The target is a bacterial protein containing a DUF1653 domain, and the binder is an antibody Fv, made of one heavy and one light variable domain.

Target sequence: MNKERYFRHFKGGLYKMITVAKDSETLERMVVYQALYGEKGFWVRPEKMFFETVVRDGIEIPRFKEIMEEEISIL

Starting antibody: VH: QVQLQESGPGLVKPSQTLSLTCSFSGFGVNISGMIAGWIRQPSGKGLEWLAHIFLDDGPDYNPSLKSRLTISKDTSKNQVSLKITSVTAADTAVYFCARENAPLDAFDSWGQGTLVTVSS VL: DIQMTQSTSSLSASVGDRVTITCRASQSVRTDLNWYQQKPGKAVKLLIYWASRLYSGVPSRFSGSGSGTDYTLTISSLQQEDFATYFCQQGYYSALTFGQGTKLEIK

Modelled complex:
């Protein structure tokens, strides 16, 4: 069972999902994730926005596309 | 903290290629993990996005201008360059470079801009 | 291309006023909308991202709201340094597009 979940942002950056947390004041679900490039910082974003689509070249694509761990080494 | 500075020719003749360079500076600056883009503003008009470039993924271009644009990144010099071929008077504008903060999907650092005039 | 329309090109106001600047997208941009401040001879500054989130270091008198097609930037009590041009920008569709700007002038 894989515990680690990896994502590619539509602009090309790679990320590791750490957890989904609740904002203690709003109860909004927030994805906590880590960049796998640069300073490898930790970021948070609303879960709905993380899993929504964007439009590129007239086509809806995932904002963050889940990828397999072996795809990390190729990229 | 990071500072961006555009460098360009000032004046370019029609049909020539316009070349622009954006230099990134500041303590510990390294553009290898940054998205850099170009935006232009004709006199008295709004902003027009031209292109951006990130890590190993290819560049992204404004579709209406794609055939004339080339963006490239030189991480050893902390520079990003833009070329526009076959320029006309319509390419006269102030050209800005900007850093896009990838997690925010927003341009969080901008240069002050450089004016390029296309005239015979 | 997605058109971003700021219906007011110029707005006059006094220090202390509450000011609202509007931006309308020709199609839904969900919440992928940012606000910027431009002053002559200075670098453009990011104010608001994701429609409503305040960028680091931006004064709390700035706020953003909206989703879909209709967005607003509000300055709750205008300060002298807030006289500038304000642009919205969508990132949901390629190409990225900006509103034409709203110039906020002293009355």
């Amino acid at each position: 069972m894989n515990k680690e979940r990896y994502f590619r942002h539509f602009k090309g950056g790679l990320y590791k999902m750490i957890t989904v947390a609740k904002d203690s004041e709003t109860l909004e679900r927030m994805v906590v994730y880590q960049a796998l490039y640069g300073e490898k910082g930790f970021w948070v974003r609303p879960e709905k926005m993380f899993f929504e689509t964007v439009v590129r070249d007239g086509i809806e694509i995932p904002r963050f596309k889940e990828i397999m761990e072996e795809e990390i080494s190729i990229l | 903290q990071v500072q961006l500075q555009e460098s360009g020719p000032g004046l370019v003749k029609p049909s020539q290629t316009l070349s622009l360079t954006c230099s990134f500076s500041g303590f510990g600056v390294n553009i290898s993990g940054m998205i850099a883009g170009w935006i232009r503003q004709p006199s008295g008009k709004g902003l027009e996005w031209l292109a951006h470039i990130f890590l190993d993924d290819g560049p992204d271009y404004n579709p209406s201008l794609k055939s004339r644009l080339t963006i490239s990144k030189d991480t050893s010099k902390n520079q990003v360059s833009l070329k526009i071929t076959s320029v006309t008077a319509a390419d006269t504008a102030v050209y800005f470079c900007a850093r896009e903060n990838a997690p925010l999907d927003a341009f969080d650092s901008w240069g002050q801009g450089t004016l390029v005039t296309v005239s015979s | 291309d997605i058109q971003m329309t700021q219906s007011t090109s110029s707005l006059s106001a006094s220090v202390g006023d509450r000011v609202t600047i509007t931006c309308r997208a020709s199609q839904s941009v969900r919440t992928d909308l940012n606000w910027y401040q431009q002053k002559p001879g200075k670098a453009v500054k990011l104010l608001i991202y994701w429609a409503s989130r305040l960028y680091s270091g931006v004064p709390s008198r700035f706020s953003g709201s909206g989703s879909g097609t209709d967005y607003t930037l509000t300055i709750s009590s205008l300060q002298q340094e807030d006289f500038a041009t304000y642009f919205c920008q969508q990132g949901y569709y390629s190409a990225l597009t900006f509103g034409q700007g709203t110039k906020l002038e002293i009355k």

The site spans several strands and their adjoining loops. It offers positive charges (Lys11, Arg45, Arg56, Arg63), aromatic rings (His9, Tyr15, Tyr37, Trp43), a few acids (Glu28, Glu52, Asp57) and an accessible stretch of backbone at Val55.

All structures and binding effects here are computed, not measured. Each candidate makes one replacement in the best design so far, called the reference, which at first is the starting antibody. Antibody residues are labelled heavy-chain or light-chain and numbered sequentially along each chain. Residues without a chain label belong to the target.

## Candidate 1: heavy-chain Asp105

Is the variant with leucine in place of heavy-chain Asp105 a weaker or stronger partner for the target?

Result: Much weaker, the prediction says. This CDR-H3 aspartate hydrogen-bonds to His9 and forms salt bridges with Lys11, Arg45 and Arg63. Leucine only rests against His9 and Lys11, and other heavy-chain residues lose their packing with that lysine. The likely problem is a cluster of positive charges left facing an oily side chain.

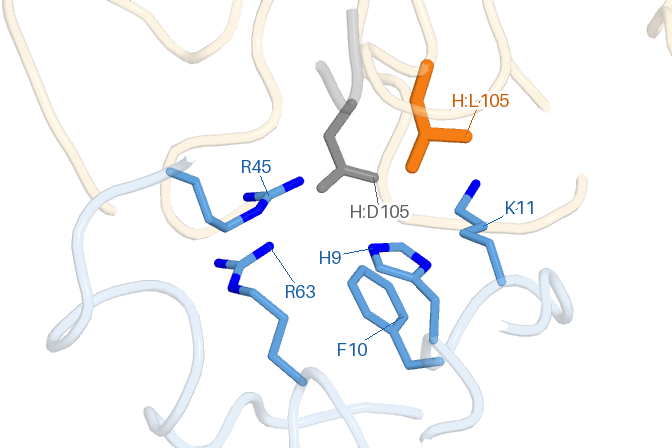
Leucine (orange) in place of heavy-chain Asp105 (gray), with the target's His9, Lys11, Arg45 and Arg63 in blue. Here and below, any dashes link polar atoms that lie close in one sampled model; only those that persist from model to model count as bonds in the text.

## Candidate 2: light-chain Trp50

Is binding to the target enhanced by tyrosine in place of light-chain Trp50?

Result: No, predicted binding is essentially unaltered. The CDR-L2 tryptophan lies against Arg45, Pro46 and Met49. Tyrosine gives up Arg45, keeps the others, and hydrogen-bonds to Glu52 and the Met49 backbone. New polar contacts may offset the smaller ring.

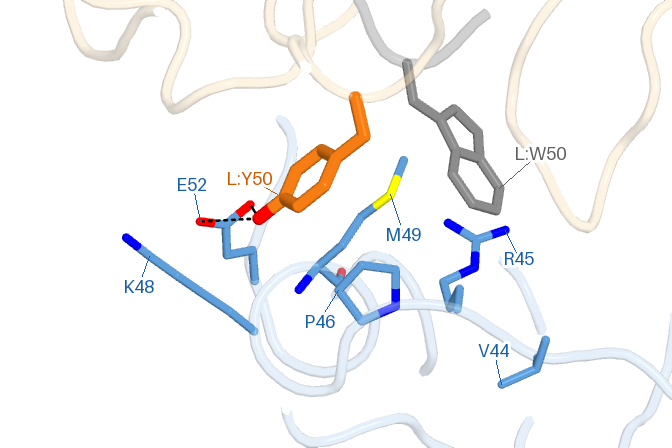
Tyrosine in place of light-chain Trp50, beside Arg45, Pro46, Met49 and Glu52.

## Candidate 3: heavy-chain Gly33

Which bin fits asparagine in place of heavy-chain Gly33: stronger binder, weaker binder, or no change?

Result: Stronger binder, by a large predicted margin. The CDR-H1 glycine only grazes Tyr37, whereas asparagine settles against Gly38. Contacts in neighboring CDR-H2 change too: heavy-chain Leu55 gains a backbone hydrogen bond with Lys11 and meets Gly12, while heavy-chain Phe54 trades Gly12 and Gly13 for Arg56. Glycine is unusually flexible, so replacing it may steady these loops in a more useful shape. This candidate becomes the reference.

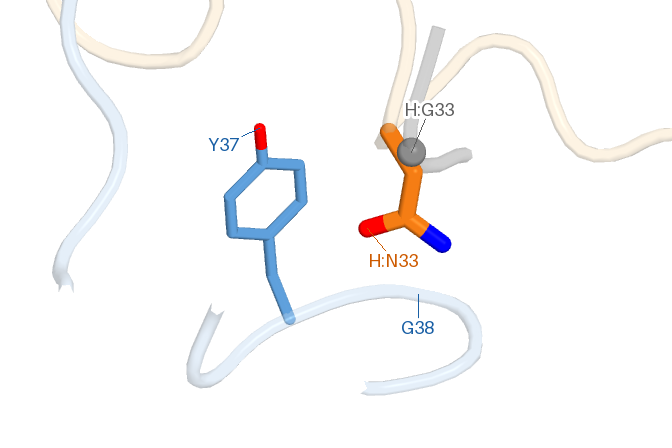
Asparagine in place of heavy-chain Gly33, near Tyr37 and Gly38.

## Candidate 4: light-chain Ser94

How does the variant with proline in place of light-chain Ser94 bind, compared with the reference?

Result: It is predicted to bind far more weakly. The CDR-L3 serine pairs backbone to backbone with Val55, touches Arg56 and hydrogen-bonds to the Asp57 backbone. Proline retains only the Arg56 contact. It has neither a backbone NH nor a hydroxyl, which probably accounts for the loss.

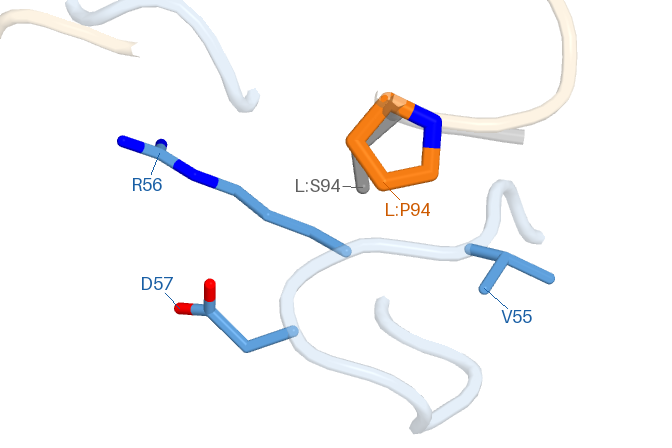
Proline in place of light-chain Ser94, alongside Val55, Arg56 and Asp57.

## Candidate 5: heavy-chain Asp60

Does serine in place of heavy-chain Asp60 make a weaker or stronger partner?

Result: Apparently neither, as modelled. The CDR-H2 aspartate forms a salt bridge with Arg56 but also sits near the negative charge of Asp57. Serine makes no lasting contact with the target. Removing an attraction and a repulsion together may leave the balance where it was.

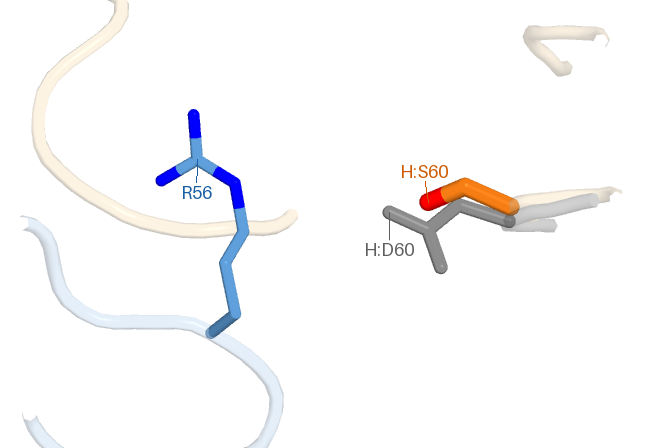
Serine in place of heavy-chain Asp60, shown with Arg56.

## Candidate 6: heavy-chain Leu55

Does proline in place of heavy-chain Leu55 enhance binding?

Result: No, predicted binding is diminished. This CDR-H2 leucine contacts Gly12 and Tyr37, and its backbone hydrogen-bonds to that of Lys11. Proline loses all of this and merely brushes Lys11, while heavy-chain Asn33 loses its contact with Gly38. A ring that locks the backbone and removes its NH seems poorly suited to this pairing.

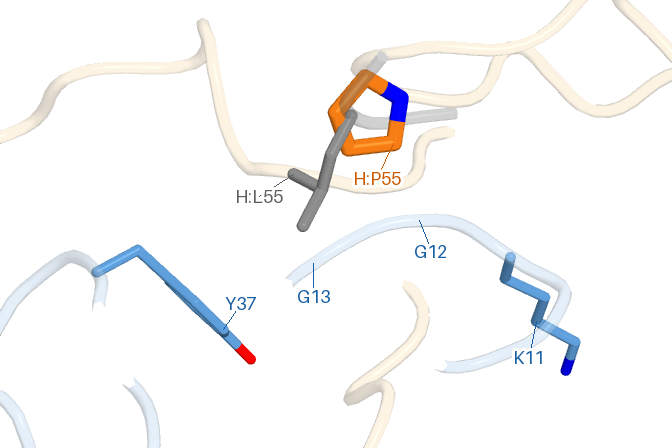
Proline in place of heavy-chain Leu55, with Lys11, Gly12, Gly13 and Tyr37.

## Candidate 7: light-chain Tyr93

Stronger binder, weaker binder, or no change: where does valine in place of light-chain Tyr93 belong?

Result: No change is predicted. Either side chain at this CDR-L3 position rests against Val55. That suggests a small hydrophobic group is enough, and that the tyrosine's ring and hydroxyl add little.

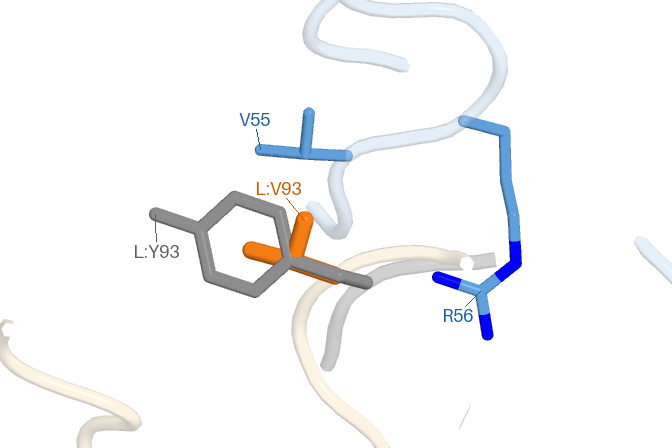
Valine in place of light-chain Tyr93, next to Val55 and Arg56.

## Candidate 8: light-chain Arg53

With tyrosine in place of light-chain Arg53, how does binding compare with the reference?

Result: The variant is expected to bind much as the reference does. The CDR-L2 arginine's salt bridge with Glu28 gives way to a ring lying against Pro46. Aromatic rings often sit well on proline, so this may be an even trade.

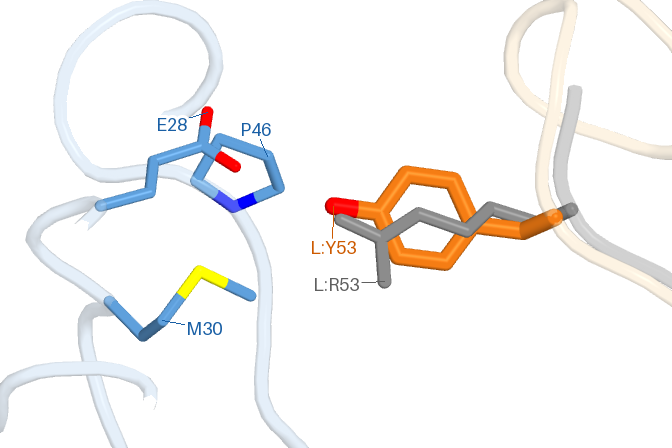
Tyrosine in place of light-chain Arg53, with Glu28, Met30 and Pro46.

## Candidate 9: heavy-chain Ala102

Is the antibody a weaker or stronger partner with tryptophan in place of heavy-chain Ala102?

Result: Far weaker, it appears from the prediction. The CDR-H3 alanine sits lightly among His9, Tyr15, Tyr37 and Arg45. Tryptophan presses against His9, Lys11, Gly12, Gly13 and Tyr37. Those added contacts do not explain the drop, though the bulky ring may crowd the target's Lys11 loop, which other heavy-chain residues also engage.

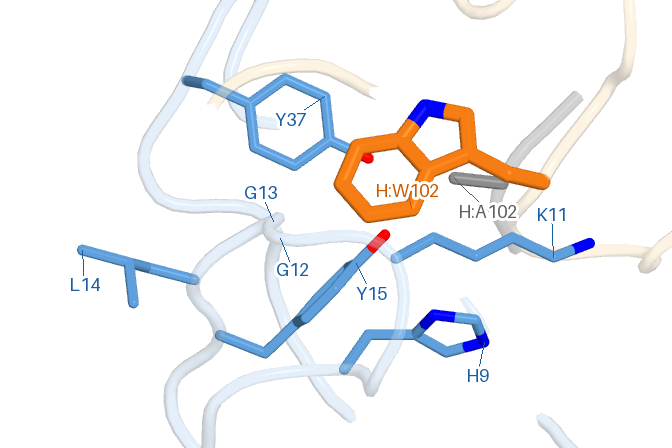
Tryptophan in place of heavy-chain Ala102, among His9, Lys11, Gly12, Gly13, Tyr15 and Tyr37.

## Candidate 10: heavy-chain Asp105

Is binding enhanced by glutamate in place of heavy-chain Asp105?

Result: Yes, predicted binding is enhanced. Glutamate keeps the hydrogen bond to His9 and the salt bridges with Arg45 and Arg63. It gives up the bridge to Lys11, but its longer side chain now lies against His9, and light-chain Arg30 gains packing with Glu52. Read alongside the leucine variant, this suggests that the position needs a negative charge facing the arginines, and that extra reach improves the fit. The glutamate is carried forward with heavy-chain Asn33 as the new reference.

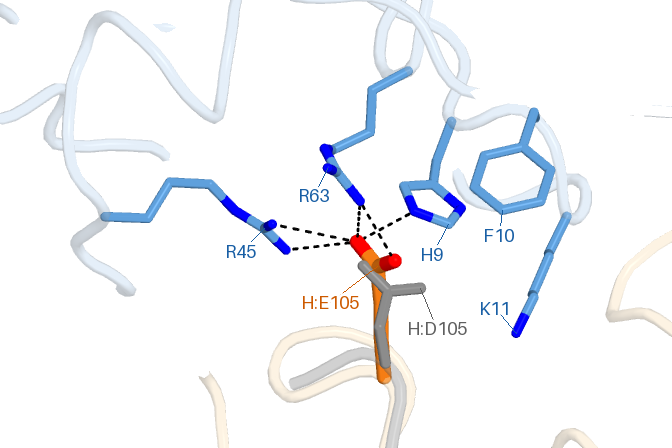
Glutamate in place of heavy-chain Asp105, with His9, Lys11, Arg45 and Arg63.

## Candidate 11: heavy-chain Pro103

How would you sort methionine in place of heavy-chain Pro103: stronger binder, weaker binder, or no change?

Result: Weaker binder, as computed. The CDR-H3 proline sits against Trp43 while its backbone hydrogen-bonds to Arg45. Methionine preserves both interactions and also reaches Tyr15, so its contacts offer no clear explanation. Proline's rigidity may help hold the loop in shape.

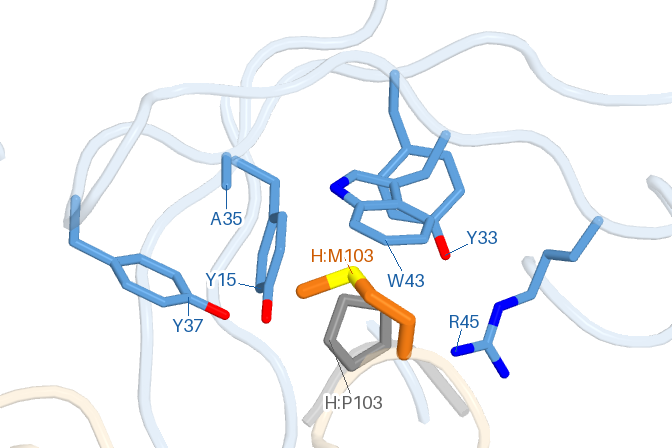
Methionine in place of heavy-chain Pro103, near Tyr15, Tyr37, Trp43 and Arg45.

## Candidate 12: heavy-chain Pro103

Compared with the reference, how does the variant with aspartate in place of heavy-chain Pro103 bind?

Result: It binds more weakly in the prediction. Aspartate keeps the backbone bond to Arg45, and it both touches and hydrogen-bonds to Tyr15 and Trp43. Shielding a charge from water can be costly, but uncharged methionine also falls short. The simpler inference is that both variants miss the proline.

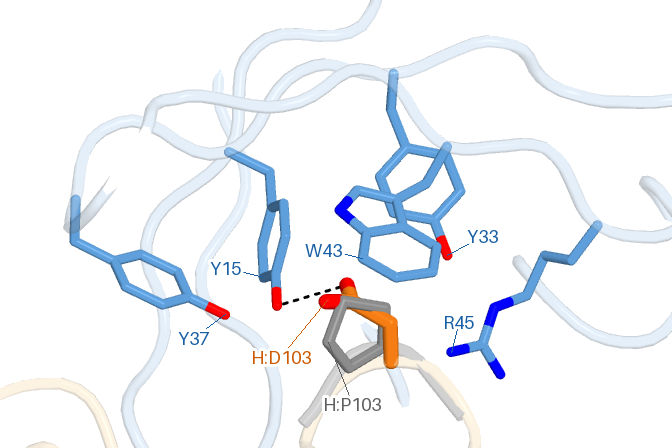
Aspartate in place of heavy-chain Pro103, near Tyr15, Trp43 and Arg45.

## Candidate 13: light-chain Tyr92

Does tryptophan in place of light-chain Tyr92 give the target a weaker or stronger partner?

Result: Neither, by the prediction. Both CDR-L3 residues lie against Val54 and Val55 and pair with the Val55 backbone. Tryptophan adds packing and a hydrogen bond at Thr53 but loses a backbone hydrogen bond to Arg56. The shared contacts may be the ones that matter most.

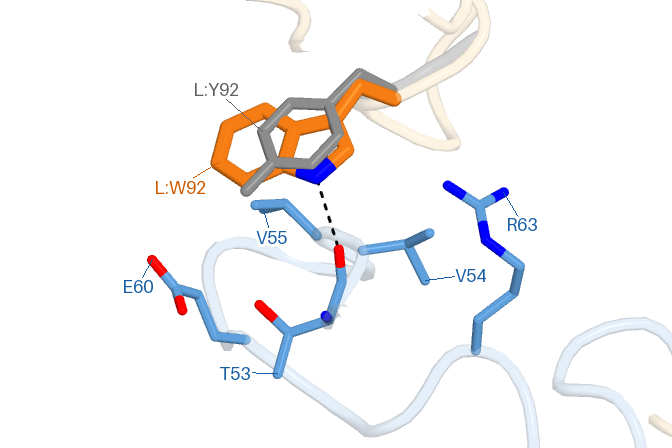
Tryptophan in place of light-chain Tyr92, beside Thr53, Val54 and Val55.

## Candidate 14: heavy-chain Ala102

Does proline in place of heavy-chain Ala102 enhance binding to the target?

Result: No, modelled binding is essentially unaltered. Alanine skims Tyr15 and Tyr37 in the current reference, and proline makes firmer contact with Tyr37. Given the tryptophan result, this spot seems to accept compact side chains. Alanine also has no backbone hydrogen bond to the target for proline to break.

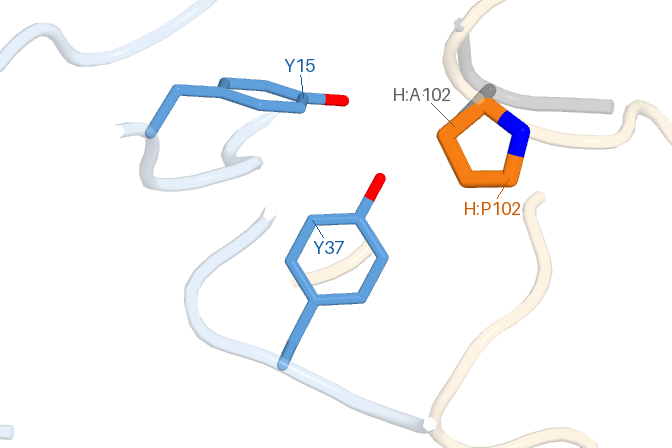
Proline in place of heavy-chain Ala102, with Tyr15 and Tyr37.

## Candidate 15: heavy-chain Asp60

Which bin takes tyrosine in place of heavy-chain Asp60: stronger binder, weaker binder, or no change?

Result: No change in predicted binding. In this reference the aspartate hardly reaches Arg56. Tyrosine lies against Arg56 and Asp57 and hydrogen-bonds to the latter. Since serine is also neutral without any steady contact, this position probably contributes little.

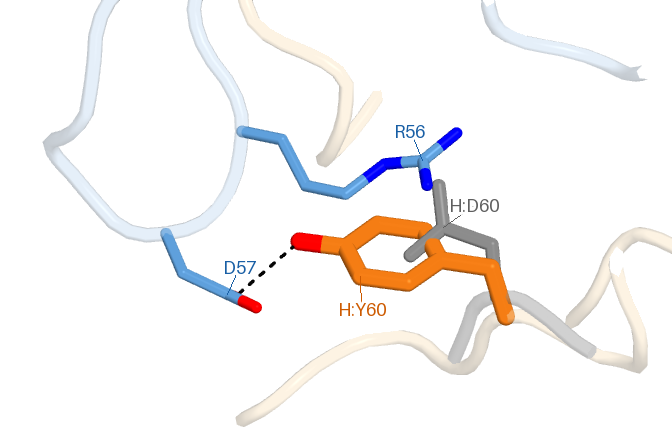
Tyrosine in place of heavy-chain Asp60, next to Arg56 and Asp57.

## Candidate 16: heavy-chain Asn101

How does methionine in place of heavy-chain Asn101 compare with the reference?

Result: It is predicted to bind about as well. The CDR-H3 asparagine makes only glancing contact with Trp43, while methionine nestles against it. That is ordinarily a favorable pairing, and the contacts leave it unclear why no gain follows.

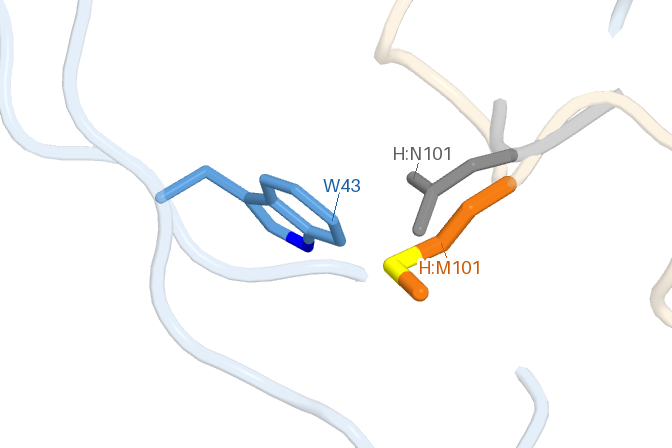
Methionine in place of heavy-chain Asn101, beside Trp43.

## Candidate 17: heavy-chain Asn33

Is the variant with leucine in place of heavy-chain Asn33 a weaker or stronger partner?

Result: Apparently neither, going by the prediction. Leucine only brushes Tyr37 and Gly38, so asparagine's closer contact with Gly38 looks dispensable. The earlier gain at this position may owe more to replacing glycine than to asparagine's particular chemistry.

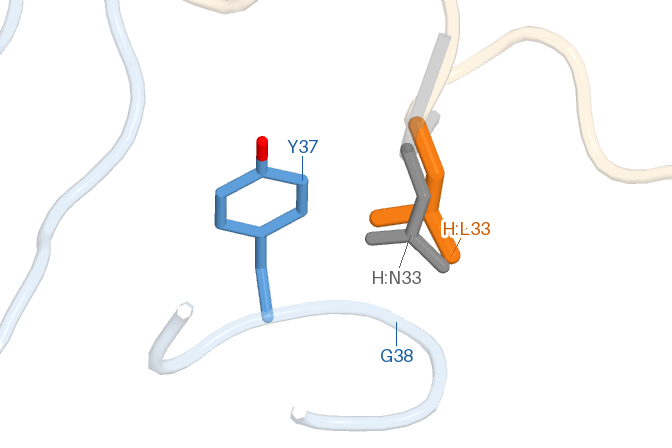
Leucine in place of heavy-chain Asn33, near Tyr37 and Gly38.

## Candidate 18: light-chain Arg30

Is binding enhanced with alanine in place of light-chain Arg30?

Result: No, computed binding is diminished. The CDR-L1 arginine lies along Glu52 and forms a salt bridge with it. Alanine is short and uncharged and scarcely reaches that glutamate. The lost charge pairing and packing are the likely cause.

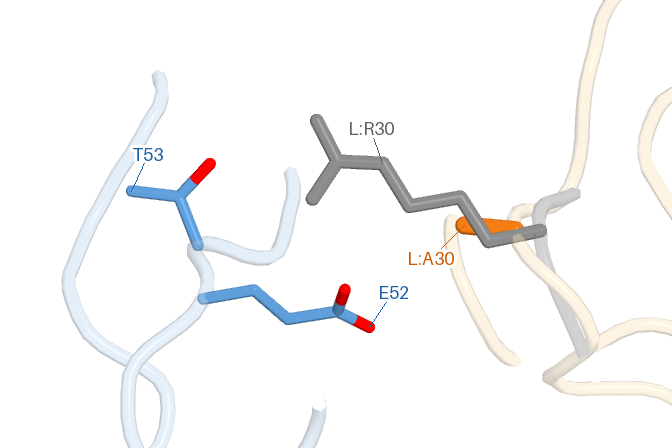
Alanine in place of light-chain Arg30, with Glu52 and Thr53.

## The best design

The top-ranked design has asparagine in place of heavy-chain Gly33 and glutamate in place of heavy-chain Asp105. It is predicted to bind far better than the starting antibody, and its interface is modelled with confidence.

Final antibody: VH: QVQLQESGPGLVKPSQTLSLTCSFSGFGVNISNMIAGWIRQPSGKGLEWLAHIFLDDGPDYNPSLKSRLTISKDTSKNQVSLKITSVTAADTAVYFCARENAPLEAFDSWGQGTLVTVSS VL: DIQMTQSTSSLSASVGDRVTITCRASQSVRTDLNWYQQKPGKAVKLLIYWASRLYSGVPSRFSGSGSGTDYTLTISSLQQEDFATYFCQQGYYSALTFGQGTKLEIK

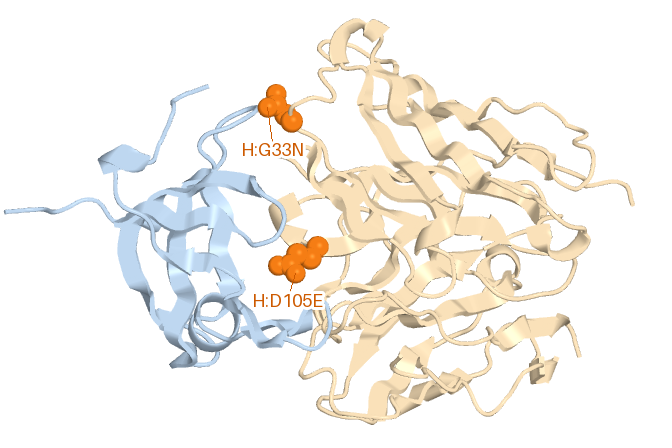
The whole final complex, with the target in pale blue, the antibody in pale orange, and heavy-chain Asn33 and heavy-chain Glu105 as orange spheres.

## What this target wants

The predictions favor matching the target's charges. Heavy-chain position 105 needs an acid facing His9, Arg45 and Arg63, with glutamate ahead of aspartate and leucine far behind. Light-chain position 30 prefers arginine to alanine opposite Glu52. Heavy-chain Glu100 pairs with Lys11 and light-chain Asp32 with Arg63, although no candidate tests either.

They also favor backbone pairing and, by inference, well-shaped loops. Heavy-chain Leu55 and light-chain Ser94 hydrogen-bond to the target's backbone, so proline is best avoided at both. Heavy-chain position 103, against Trp43, instead prefers proline to methionine or aspartate. At heavy-chain position 33, asparagine or leucine serves, and glycine is the residue to avoid.

Extra contact alone brings no predicted reward. Tyrosine and tryptophan do about equally well at light-chain positions 50 and 92, and the replacements tried at light-chain positions 53 and 93 and heavy-chain positions 60 and 101 make little difference. At heavy-chain position 102, the predictions favor a compact alanine or proline and weigh heavily against the bulk of tryptophan.